Student: What is the target?

Tutor: A helix-turn-helix transcriptional regulator from Streptomyces, possibly just one domain of it.

Student: Here are the sequences.
Target: GAAPRPRGPTAPGSHPGGYRELSGREVEVLRLVAEGQSNKAIGVSMGLSALTVKSHLARIARKLGTGDRAGMVAVALRTGIIH
Starting binder, a 94-residue minibinder: NEEEERERIEYQLAKILMKSYEDINKIDYDEMSEEEIRRKLAKIRRDFIRKIREAIRKSKNRRLMREIAKKMSKRLQRVIKRRLEEAREKKQQQ

Structure prediction before any mutation:
């Protein structure tokens, strides 16, 4: 039978630009978010400015269809992008 | 429905985790002593645990909530340990 899907920001899969279209860099940024790193700390880890990290997060949020870090992490954990 | 419930729980608990991260990242590691940092991290952990226990108590599916909460709790503990260790290393270099 059909599965209704009234969704918040956590829906996976076939979104335009969905999680499967994240680059390796974007997956790494998301992993570091899930590990509690600030934008500055992520930048240090990856050789990027905090501003560049913020831009990556905005792109990731659009690709995952979520509006916040919690949504990004929730989707990533549900879909197995991170552990 | 089961997938929907899991998604809702994951988002709920992720919000609690991200709030704890926000608080961890607001600590003034440069100005505070190691003891003060430890005390603030311990408070953040206690607040997280309190919120998690409340969420489990109120949940319609306590088993699933507890399962996902266990993963989130382990993640927070790793983060706190790392931040404390990093703070200790910084203070030793001063």
């Amino acid at each position: 039978g059909a599965a209704p899907r009234p969704r918040g920001p956590t829906a996976p899969g076939s979104h335009p630009g969905g999680y499967r279209e994240l680059s390796g860099r974007e997956v790494e940024v998301l992993r570091l978010v899930a590990e509690g790193q600030s934008n500055k700390a992520i930048g240090v880890s990856m050789g990027l400015s905090a501003l560049t990290v913020k831009s990556h997060l905005a792109r990731i949020a659009r690709k995952l269809g979520t509006g916040d870090r919690a949504g990004m992490v929730a989707v990533a954990l549900r879909t197995g992008i991170i552990h | 429905n089961e997938e929907e419930e899991r998604e809702r729980i994951e988002y709920q608990l992720a919000k609690i985790l991200m709030k704890s991260y926000e608080d961890i990242n607001k600590i003034d590691y440069d100005e505070m002593s190691e003891e003060e940092i430890r005390r603030k991290l311990a408070k953040i952990r206690r607040d997280f645990i309190r919120k998690i226990r409340e969420a489990i108590r109120k949940s319609k599916n306590r088993r699933l909530m507890r399962e996902i909460a266990k993963k989130m709790s382990k993640r927070l503990q790793r983060v706190i340990k790392r931040r404390l260790e990093e703070a200790r290393e910084k203070k030793q270099q001063q």
Where do they meet?

Tutor: Binder helices 1 and 3 face a site that includes target Ala34 to Gly36, Asp68 to Arg78, and His83. All structures and binding effects here are computed predictions, not experimental measurements.

Student: The first mutant changes binder glutamate 7 to proline and alanine 14 to glycine. Glu7 forms a salt bridge with target Arg78, and Ala14 rests on target Ala70 and Ala74. What happens?

Tutor: It ranks lower, so the starting design remains the current lead. Pro7 only grazes target Arg7 and Gly8, and Gly14 hardly reaches Ala70. Both substitutions tend to destabilize helices, which may explain the drop.

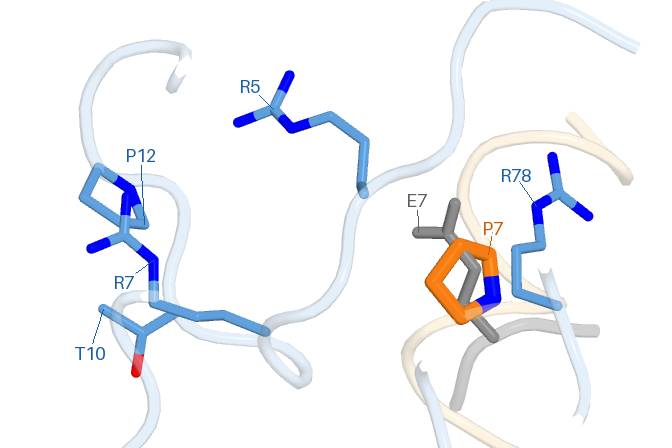
Glutamate 7 to proline near target Arg7 and Arg78, with the old side chain gray, the new one orange and target residues blue. Dashes in these pictures mark polar contacts in a single prediction; a bond that most other predictions lack is treated as absent in the text.

Student: What about glutamate 7 to arginine, with arginine 39 to alanine? Binder Arg39, in helix 2, has no lasting target contact.

Tutor: This scores above the start and becomes the current lead. Binder Arg7 now sits near the like charge of target Arg78, Ala39 stays off the interface, and binder Arg75 stops resting on target Ala34. These contacts don't explain the gain, but the salt bridge appears dispensable.

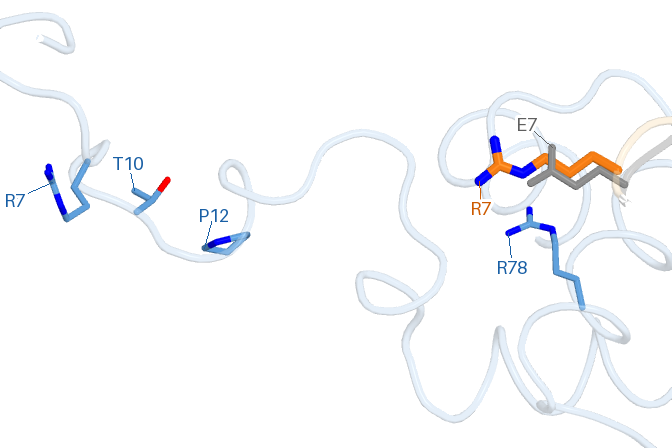
Glutamate 7 to arginine, with target Pro12 and Arg78.

Student: Next are lysine 15 to isoleucine and asparagine 25 to tyrosine. Lys15 lies against target Ala70, and Asn25 hydrogen-bonds to the backbone of target Gly36.

Tutor: The pair is predicted to be very harmful. Ile15 scarcely meets Ala70, and Tyr25 leans on target Ser38 without the hydrogen bond. Either loss could be responsible.

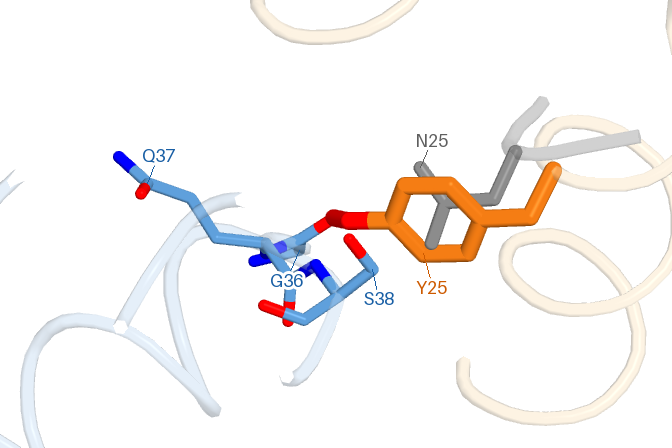
Asparagine 25 to tyrosine beside target Gly36, Gln37 and Ser38.

Student: And tyrosine 11 to alanine with arginine 75 to asparagine? Tyr11 hydrogen-bonds to target Asp68 and covers Ala70 and Gly71, while Arg75 bonds to the target's His83 backbone.

Tutor: That ranks far lower. Ala11 loses hold of the target, and Asn75 merely touches target Leu77, though binder Arg78 gains contact with His83. Shortening both side chains probably costs too much surface, along with two hydrogen bonds.

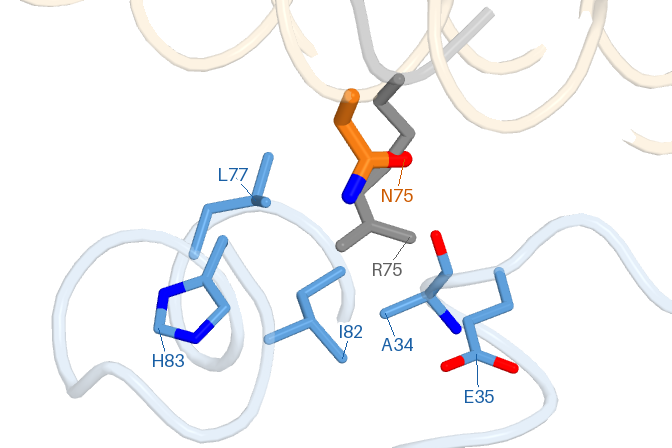
Arginine 75 to asparagine near target Leu77, Ile82 and His83.

Student: Suppose we take tyrosine 21 to isoleucine and arginine 75 to threonine. Tyr21 lies across target Ala34, Glu35 and Gly36 and bonds to the Ala34 backbone. Arg75 still bonds to His83.

Tutor: It scores far below the current lead. Ile21 retains only Gly36, and Thr75 just brushes target Ala34, Leu77 and His83. These short, branched side chains seem to lack the reach.

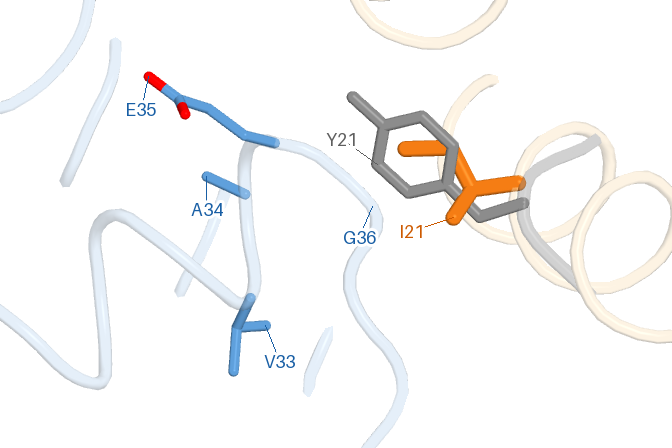
Tyrosine 21 to isoleucine, with target Val33 to Gly36.

Student: At the same positions, with the same contacts at stake, how about tyrosine 21 to phenylalanine and arginine 75 to histidine?

Tutor: This mutant ranks higher and takes over as the current lead. Phe21 covers the same three target residues without a hydroxyl. His75 now bonds to the Ala34 backbone and nestles against target Leu77 and Ile82, while binder Arg83 gains a bond to the target's Gly36 backbone. Histidine may suit a spot that offers both a polar partner and greasy neighbors, though neither substitution is tested alone.

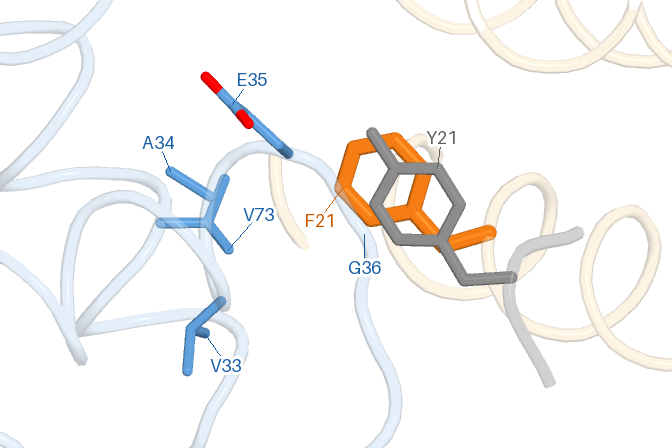
Tyrosine 21 to phenylalanine alongside target Ala34, Glu35 and Gly36.

Student: Now methionine 18 to valine and isoleucine 52 to valine. Met18 touches target Arg69, Ala70 and Val73, and Ile52, in helix 2, makes no regular contact.

Tutor: Together they are predicted to be helpful, and both enter the current lead. Val18 keeps all three neighbors, and Val52 remains away from the target. Valine might fill the space at 18 with less flexibility to lose, but the contacts alone don't account for the improvement.

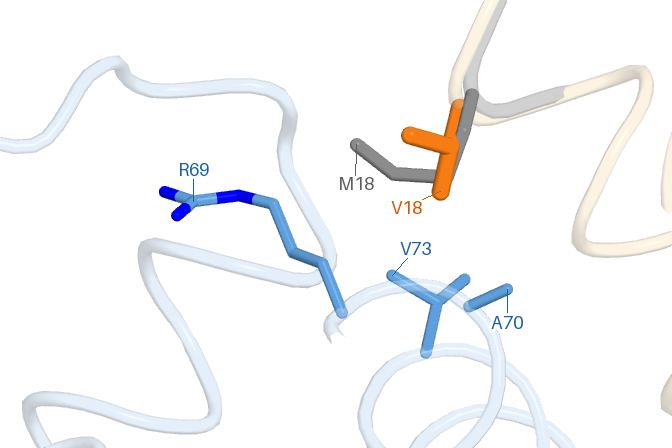
Methionine 18 to valine against target Arg69, Ala70 and Val73.

Student: What of isoleucine 16 to phenylalanine and leucine 64 to methionine? Neither binder residue has a persistent target contact.

Tutor: They are predicted to be harmless but bring no gain, so the current lead stays. The replacements don't engage the target either, which probably explains the tie.

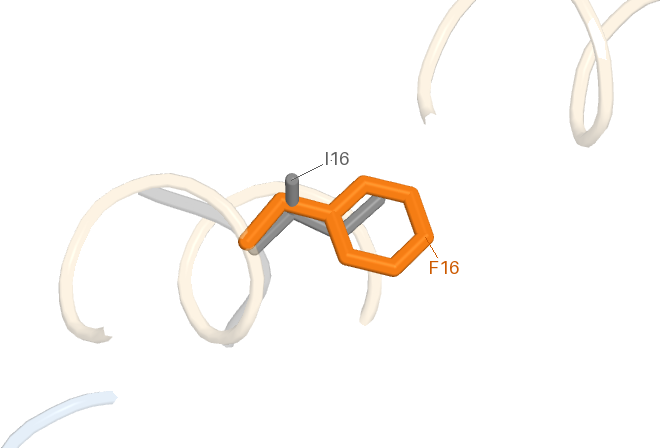
Isoleucine 16 to phenylalanine, with no target residue close enough to draw.

Student: Then phenylalanine 21 to lysine and arginine 78 to glutamine. Phe21 covers target Ala34 to Gly36, and the binder's Arg78 hydrogen-bonds to the target's His83 backbone.

Tutor: The result ranks far lower, and the binder shifts on the target. Lys21 bonds to the Ala34 backbone but gives up the ring's packing, and Gln78 hardly touches His83. Binder His75 switches its bond from Ala34 to His83, and binder Lys71 bonds to the target's Leu77 backbone. The new bonds apparently cannot make up for the lost fit.

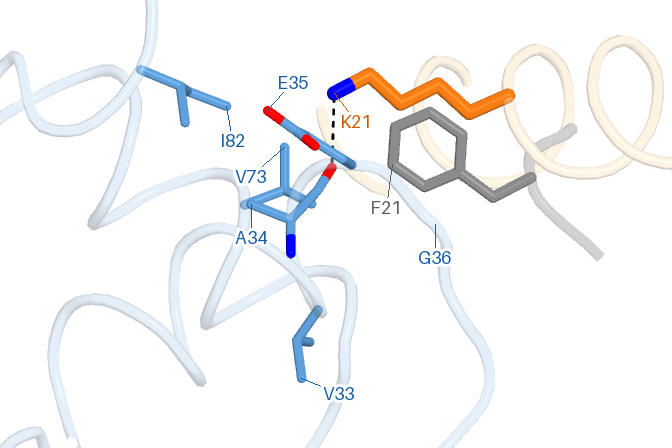
Phenylalanine 21 to lysine, with target Val33 to Gly36, Val73 and Ile82.

Student: How do arginine 7 to tyrosine and phenylalanine 21 to tyrosine fare? Binder Arg7 lies against target Arg78, and Phe21 against Ala34 to Gly36.

Tutor: They score below the current lead. Tyr7 moves to target Ala74. Tyr21 keeps the packing and restores its Ala34 bond, and binder Arg82 bonds to the target's Glu35 backbone. The contacts offer no clear cause, and extra hydrogen bonds evidently don't guarantee a better prediction.

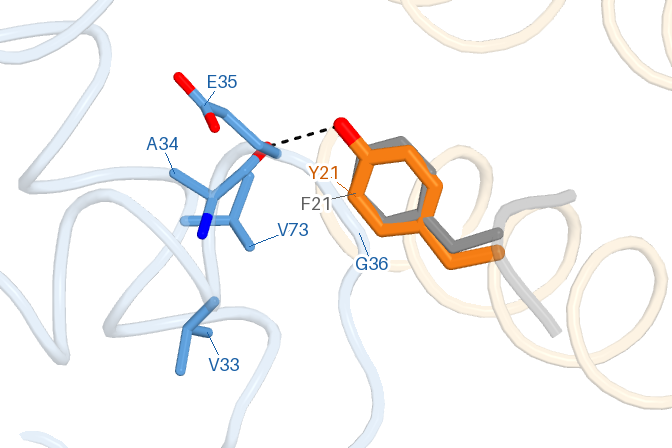
Phenylalanine 21 to tyrosine near target Ala34, Glu35 and Gly36.

Student: Consider tyrosine 11 to methionine with phenylalanine 21 to glutamine. That replaces the ring bonded to target Asp68 and the ring over Ala34 to Gly36.

Tutor: The prediction is that this is very harmful. Met11 holds target Ala70 and Gly71 but loses Asp68. Gln21 bonds to the Ala34 backbone yet lies only against Gly36. Flexible chains probably cover these patches less well than flat rings.

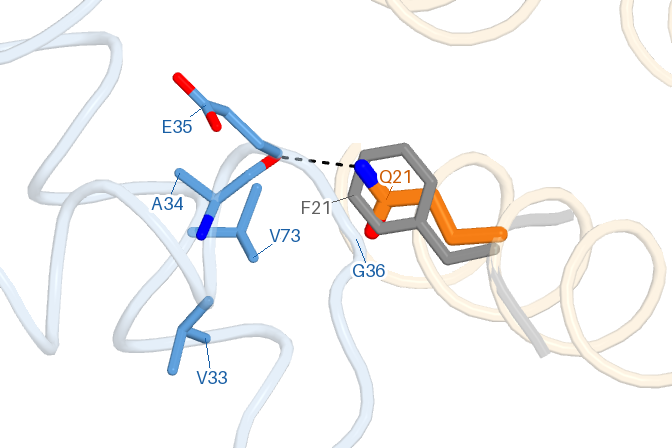
Phenylalanine 21 to glutamine, with target Val33 to Gly36 and Val73.

Student: And tyrosine 11 to tryptophan with valine 18 to alanine? Tyr11 meets target Asp68, Ala70 and Gly71, and Val18 meets Arg69, Ala70 and Val73.

Tutor: This one ranks lower. Trp11 touches target Ala11, Pro12 and Ala70, with no bond to Asp68. Ala18 reaches only Ala70, and binder Arg78 loses its His83 bond. Tryptophan may be too bulky to face Asp68, and alanine too small for its space.

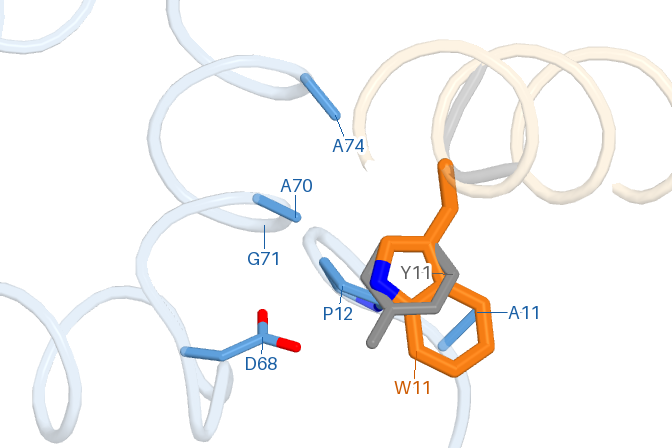
Tyrosine 11 to tryptophan near target Pro12, Asp68 and Ala70, with the old binder laid onto the new pose.

Student: What if we combine arginine 7 to tryptophan and tyrosine 11 to histidine? Binder Arg7 adjoins target Arg78, and Tyr11 has its Asp68 bond.

Tutor: It scores about level, leaving the current lead in place. His11 preserves the Asp68 bond, Trp7 spreads over target Thr66, Gly71, Ala74 and Val75, and Phe21 adds target Val73. However, binder Glu10 no longer packs against target Arg78, and binder Arg78 loses its His83 bond. Gains and losses may cancel, with histidine standing in for tyrosine.

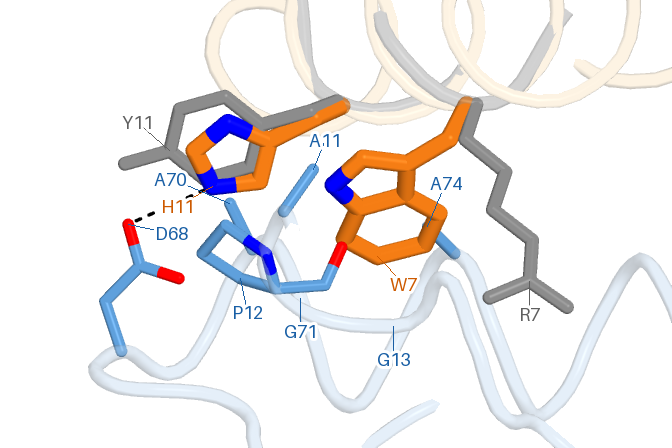
Arginine 7 to tryptophan and tyrosine 11 to histidine near target Asp68, Gly71 and Ala74, with the old binder laid onto the new pose.

Student: Next, arginine 7 to tyrosine and alanine 14 to isoleucine. Binder Arg7 is beside target Arg78, and Ala14 sits on target Ala70, Val73 and Ala74.

Tutor: That falls far below the current lead. Tyr7 rests on target Arg78 and Ile14 adds Leu77, but binder Glu10 and Lys15 lose their packing on target Arg78 and Ala70. The earlier Tyr7 mutant drops less, so I suspect isoleucine wedges the helices apart.

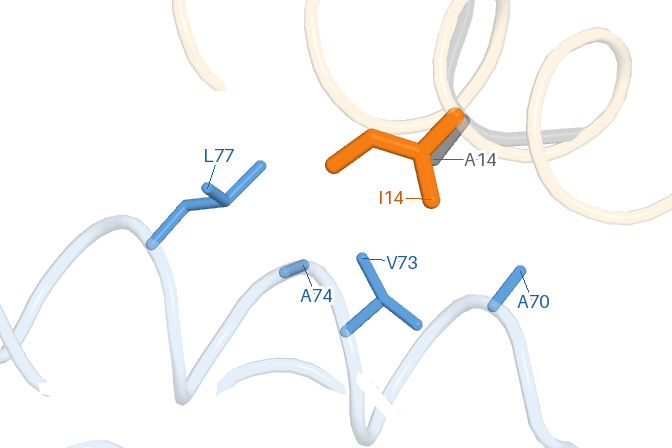
Alanine 14 to isoleucine among target Ala70, Val73, Ala74 and Leu77, with the old binder laid onto the new pose.

Student: How about leucine 17 to methionine and arginine 78 to lysine? Leu17 skims target Val73 and Leu77, and binder Arg78 bonds to the His83 backbone.

Tutor: The ranking hardly moves, and neither is kept. Met17 skims the same residues, while Lys78 only brushes His83. That hydrogen bond seems to contribute little.

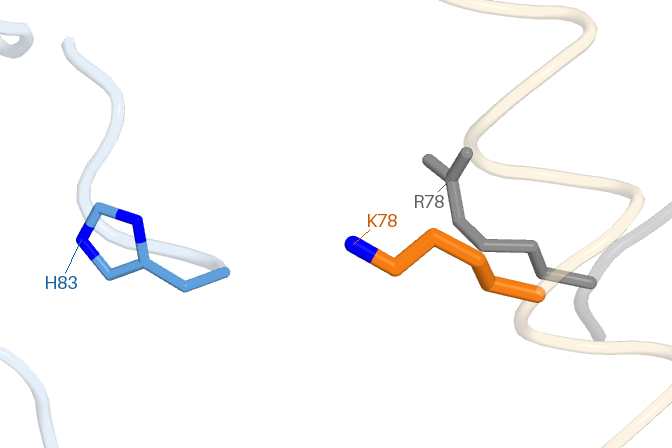
Arginine 78 to lysine beside target His83.

Student: Take tyrosine 11 to glutamate and phenylalanine 21 to threonine, replacing the rings at target Asp68 and at Ala34 to Gly36.

Tutor: This ranks much lower. Glu11 puts a negative charge near Asp68, and Thr21 touches only Glu35. Binder His75 also trades contact with target Ile82 for Ala34. Repulsion and lost coverage probably both count.

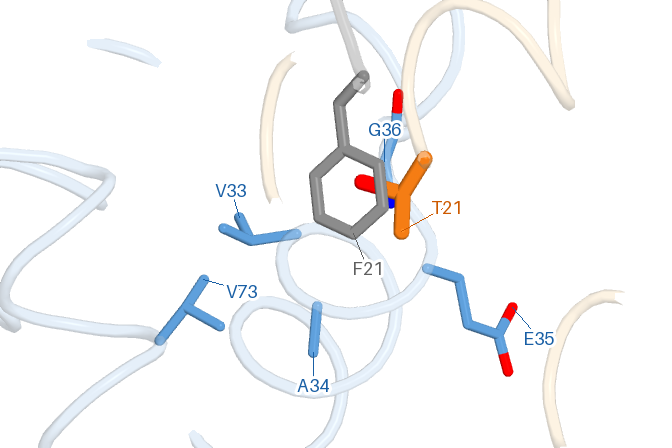
Phenylalanine 21 to threonine, with target Ala34, Glu35 and Gly36.

Student: What about asparagine 25 to tyrosine with histidine 75 to leucine? Asn25 bonds to the target backbone at Gly36, and His75 does so at Ala34 while touching Leu77 and Ile82.

Tutor: They are predicted to be strongly harmful. Tyr25 again lies on target Ser38, and Leu75 keeps Leu77 and Ile82. Both backbone bonds vanish, and one gained between binder Arg82 and target Glu35 doesn't compensate. Packing alone seems insufficient here.

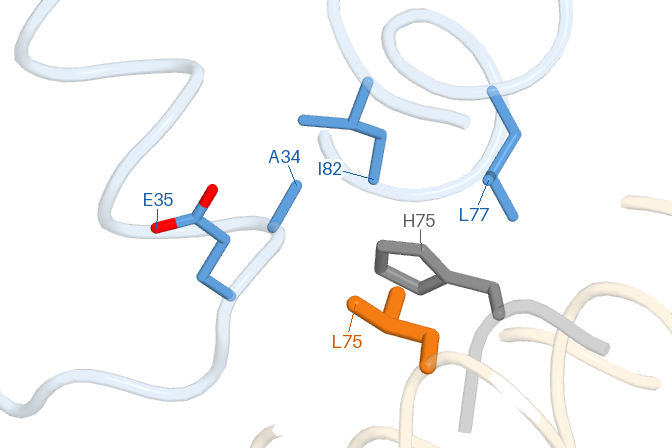
Histidine 75 to leucine near target Ala34, Leu77 and Ile82.

Student: And valine 18 to phenylalanine with asparagine 25 to serine? Val18 sits on target Arg69, Ala70 and Val73, and Asn25 holds the Gly36 backbone.

Tutor: The mutant scores well below the current lead, a large drop. Phe18 loses Val73, and Ser25 has no stable contact. The ring may fit poorly, and serine is probably too short to reach Gly36.

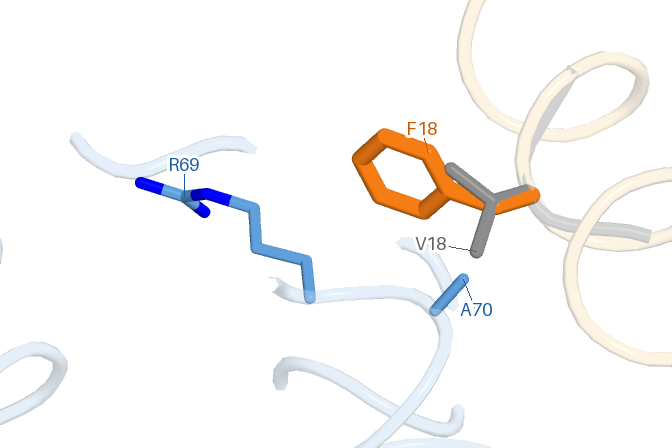
Valine 18 to phenylalanine by target Arg69 and Ala70, with the old binder laid onto the new pose.

Student: What happens with valine 18 to lysine and histidine 75 to alanine? Val18 has those same three neighbors, and His75 meets target Ala34, Leu77 and Ile82.

Tutor: It ranks far lower. Lys18 loses Val73 and brings a positive charge toward target Arg69. Ala75 only grazes Leu77, and binder Ala14 slips off target Ala70. Both helices probably lose their close fit.

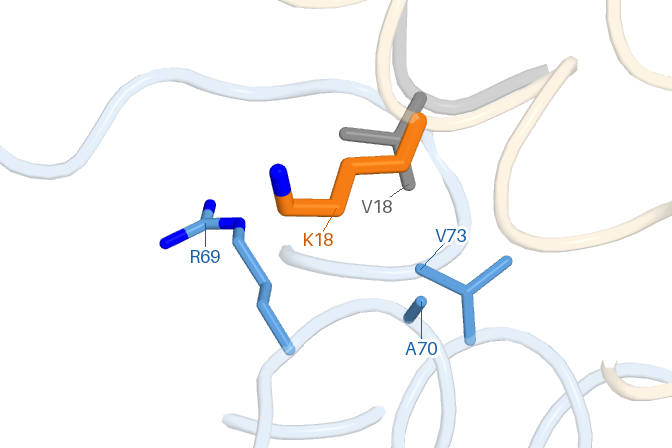
Valine 18 to lysine, with target Arg69, Ala70 and Val73.

Student: Which design is best overall?

Tutor: The current lead, carrying Arg7, Val18, Phe21, Ala39, Val52 and His75. It ranks far higher than the start, and its interface is predicted with confidence.
Final binder: NEEEERRRIEYQLAKILVKSFEDINKIDYDEMSEEEIRAKLAKIRRDFIRKVREAIRKSKNRRLMREIAKKMSKHLQRVIKRRLEEAREKKQQQ

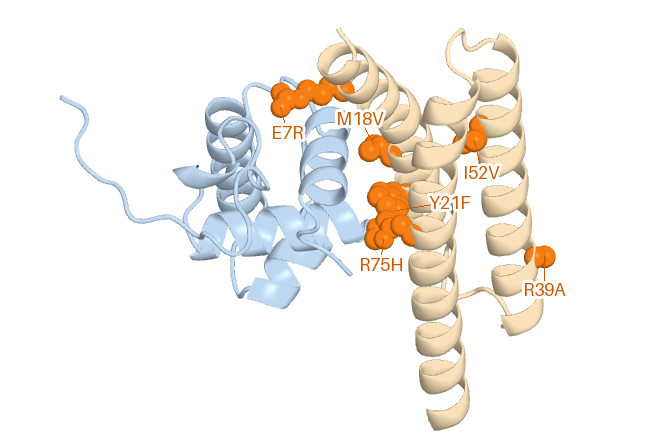
The whole final complex, with the target pale blue, the binder pale orange and side chains that differ from the start as orange spheres.

Student: So what does this target want from a binder?

Tutor: Substitutions always come in pairs here, so individual preferences are inferences. Along binder helix 1, the predictions favor a ring at 11 that can hydrogen-bond to target Asp68, meaning tyrosine or perhaps histidine. They favor a small alanine at 14 and a compact valine at 18 against target Ala70 and Val73, phenylalanine at 21 over target Ala34 to Gly36, and asparagine at 25 for the Gly36 backbone. On helix 3, they favor histidine at 75, which bonds to target Ala34 while touching Leu77 and Ile82. Binder position 7 needs no salt bridge, and binder 16, 17, 64 and 78 tolerate the mild changes tried.

The predictions disfavor proline or glycine in helix 1's binding face, a negative charge facing target Asp68, bulk at 14, a ring or charge at 18, and giving up the rings at 11 and 21 or the backbone bonds from 25 and 75.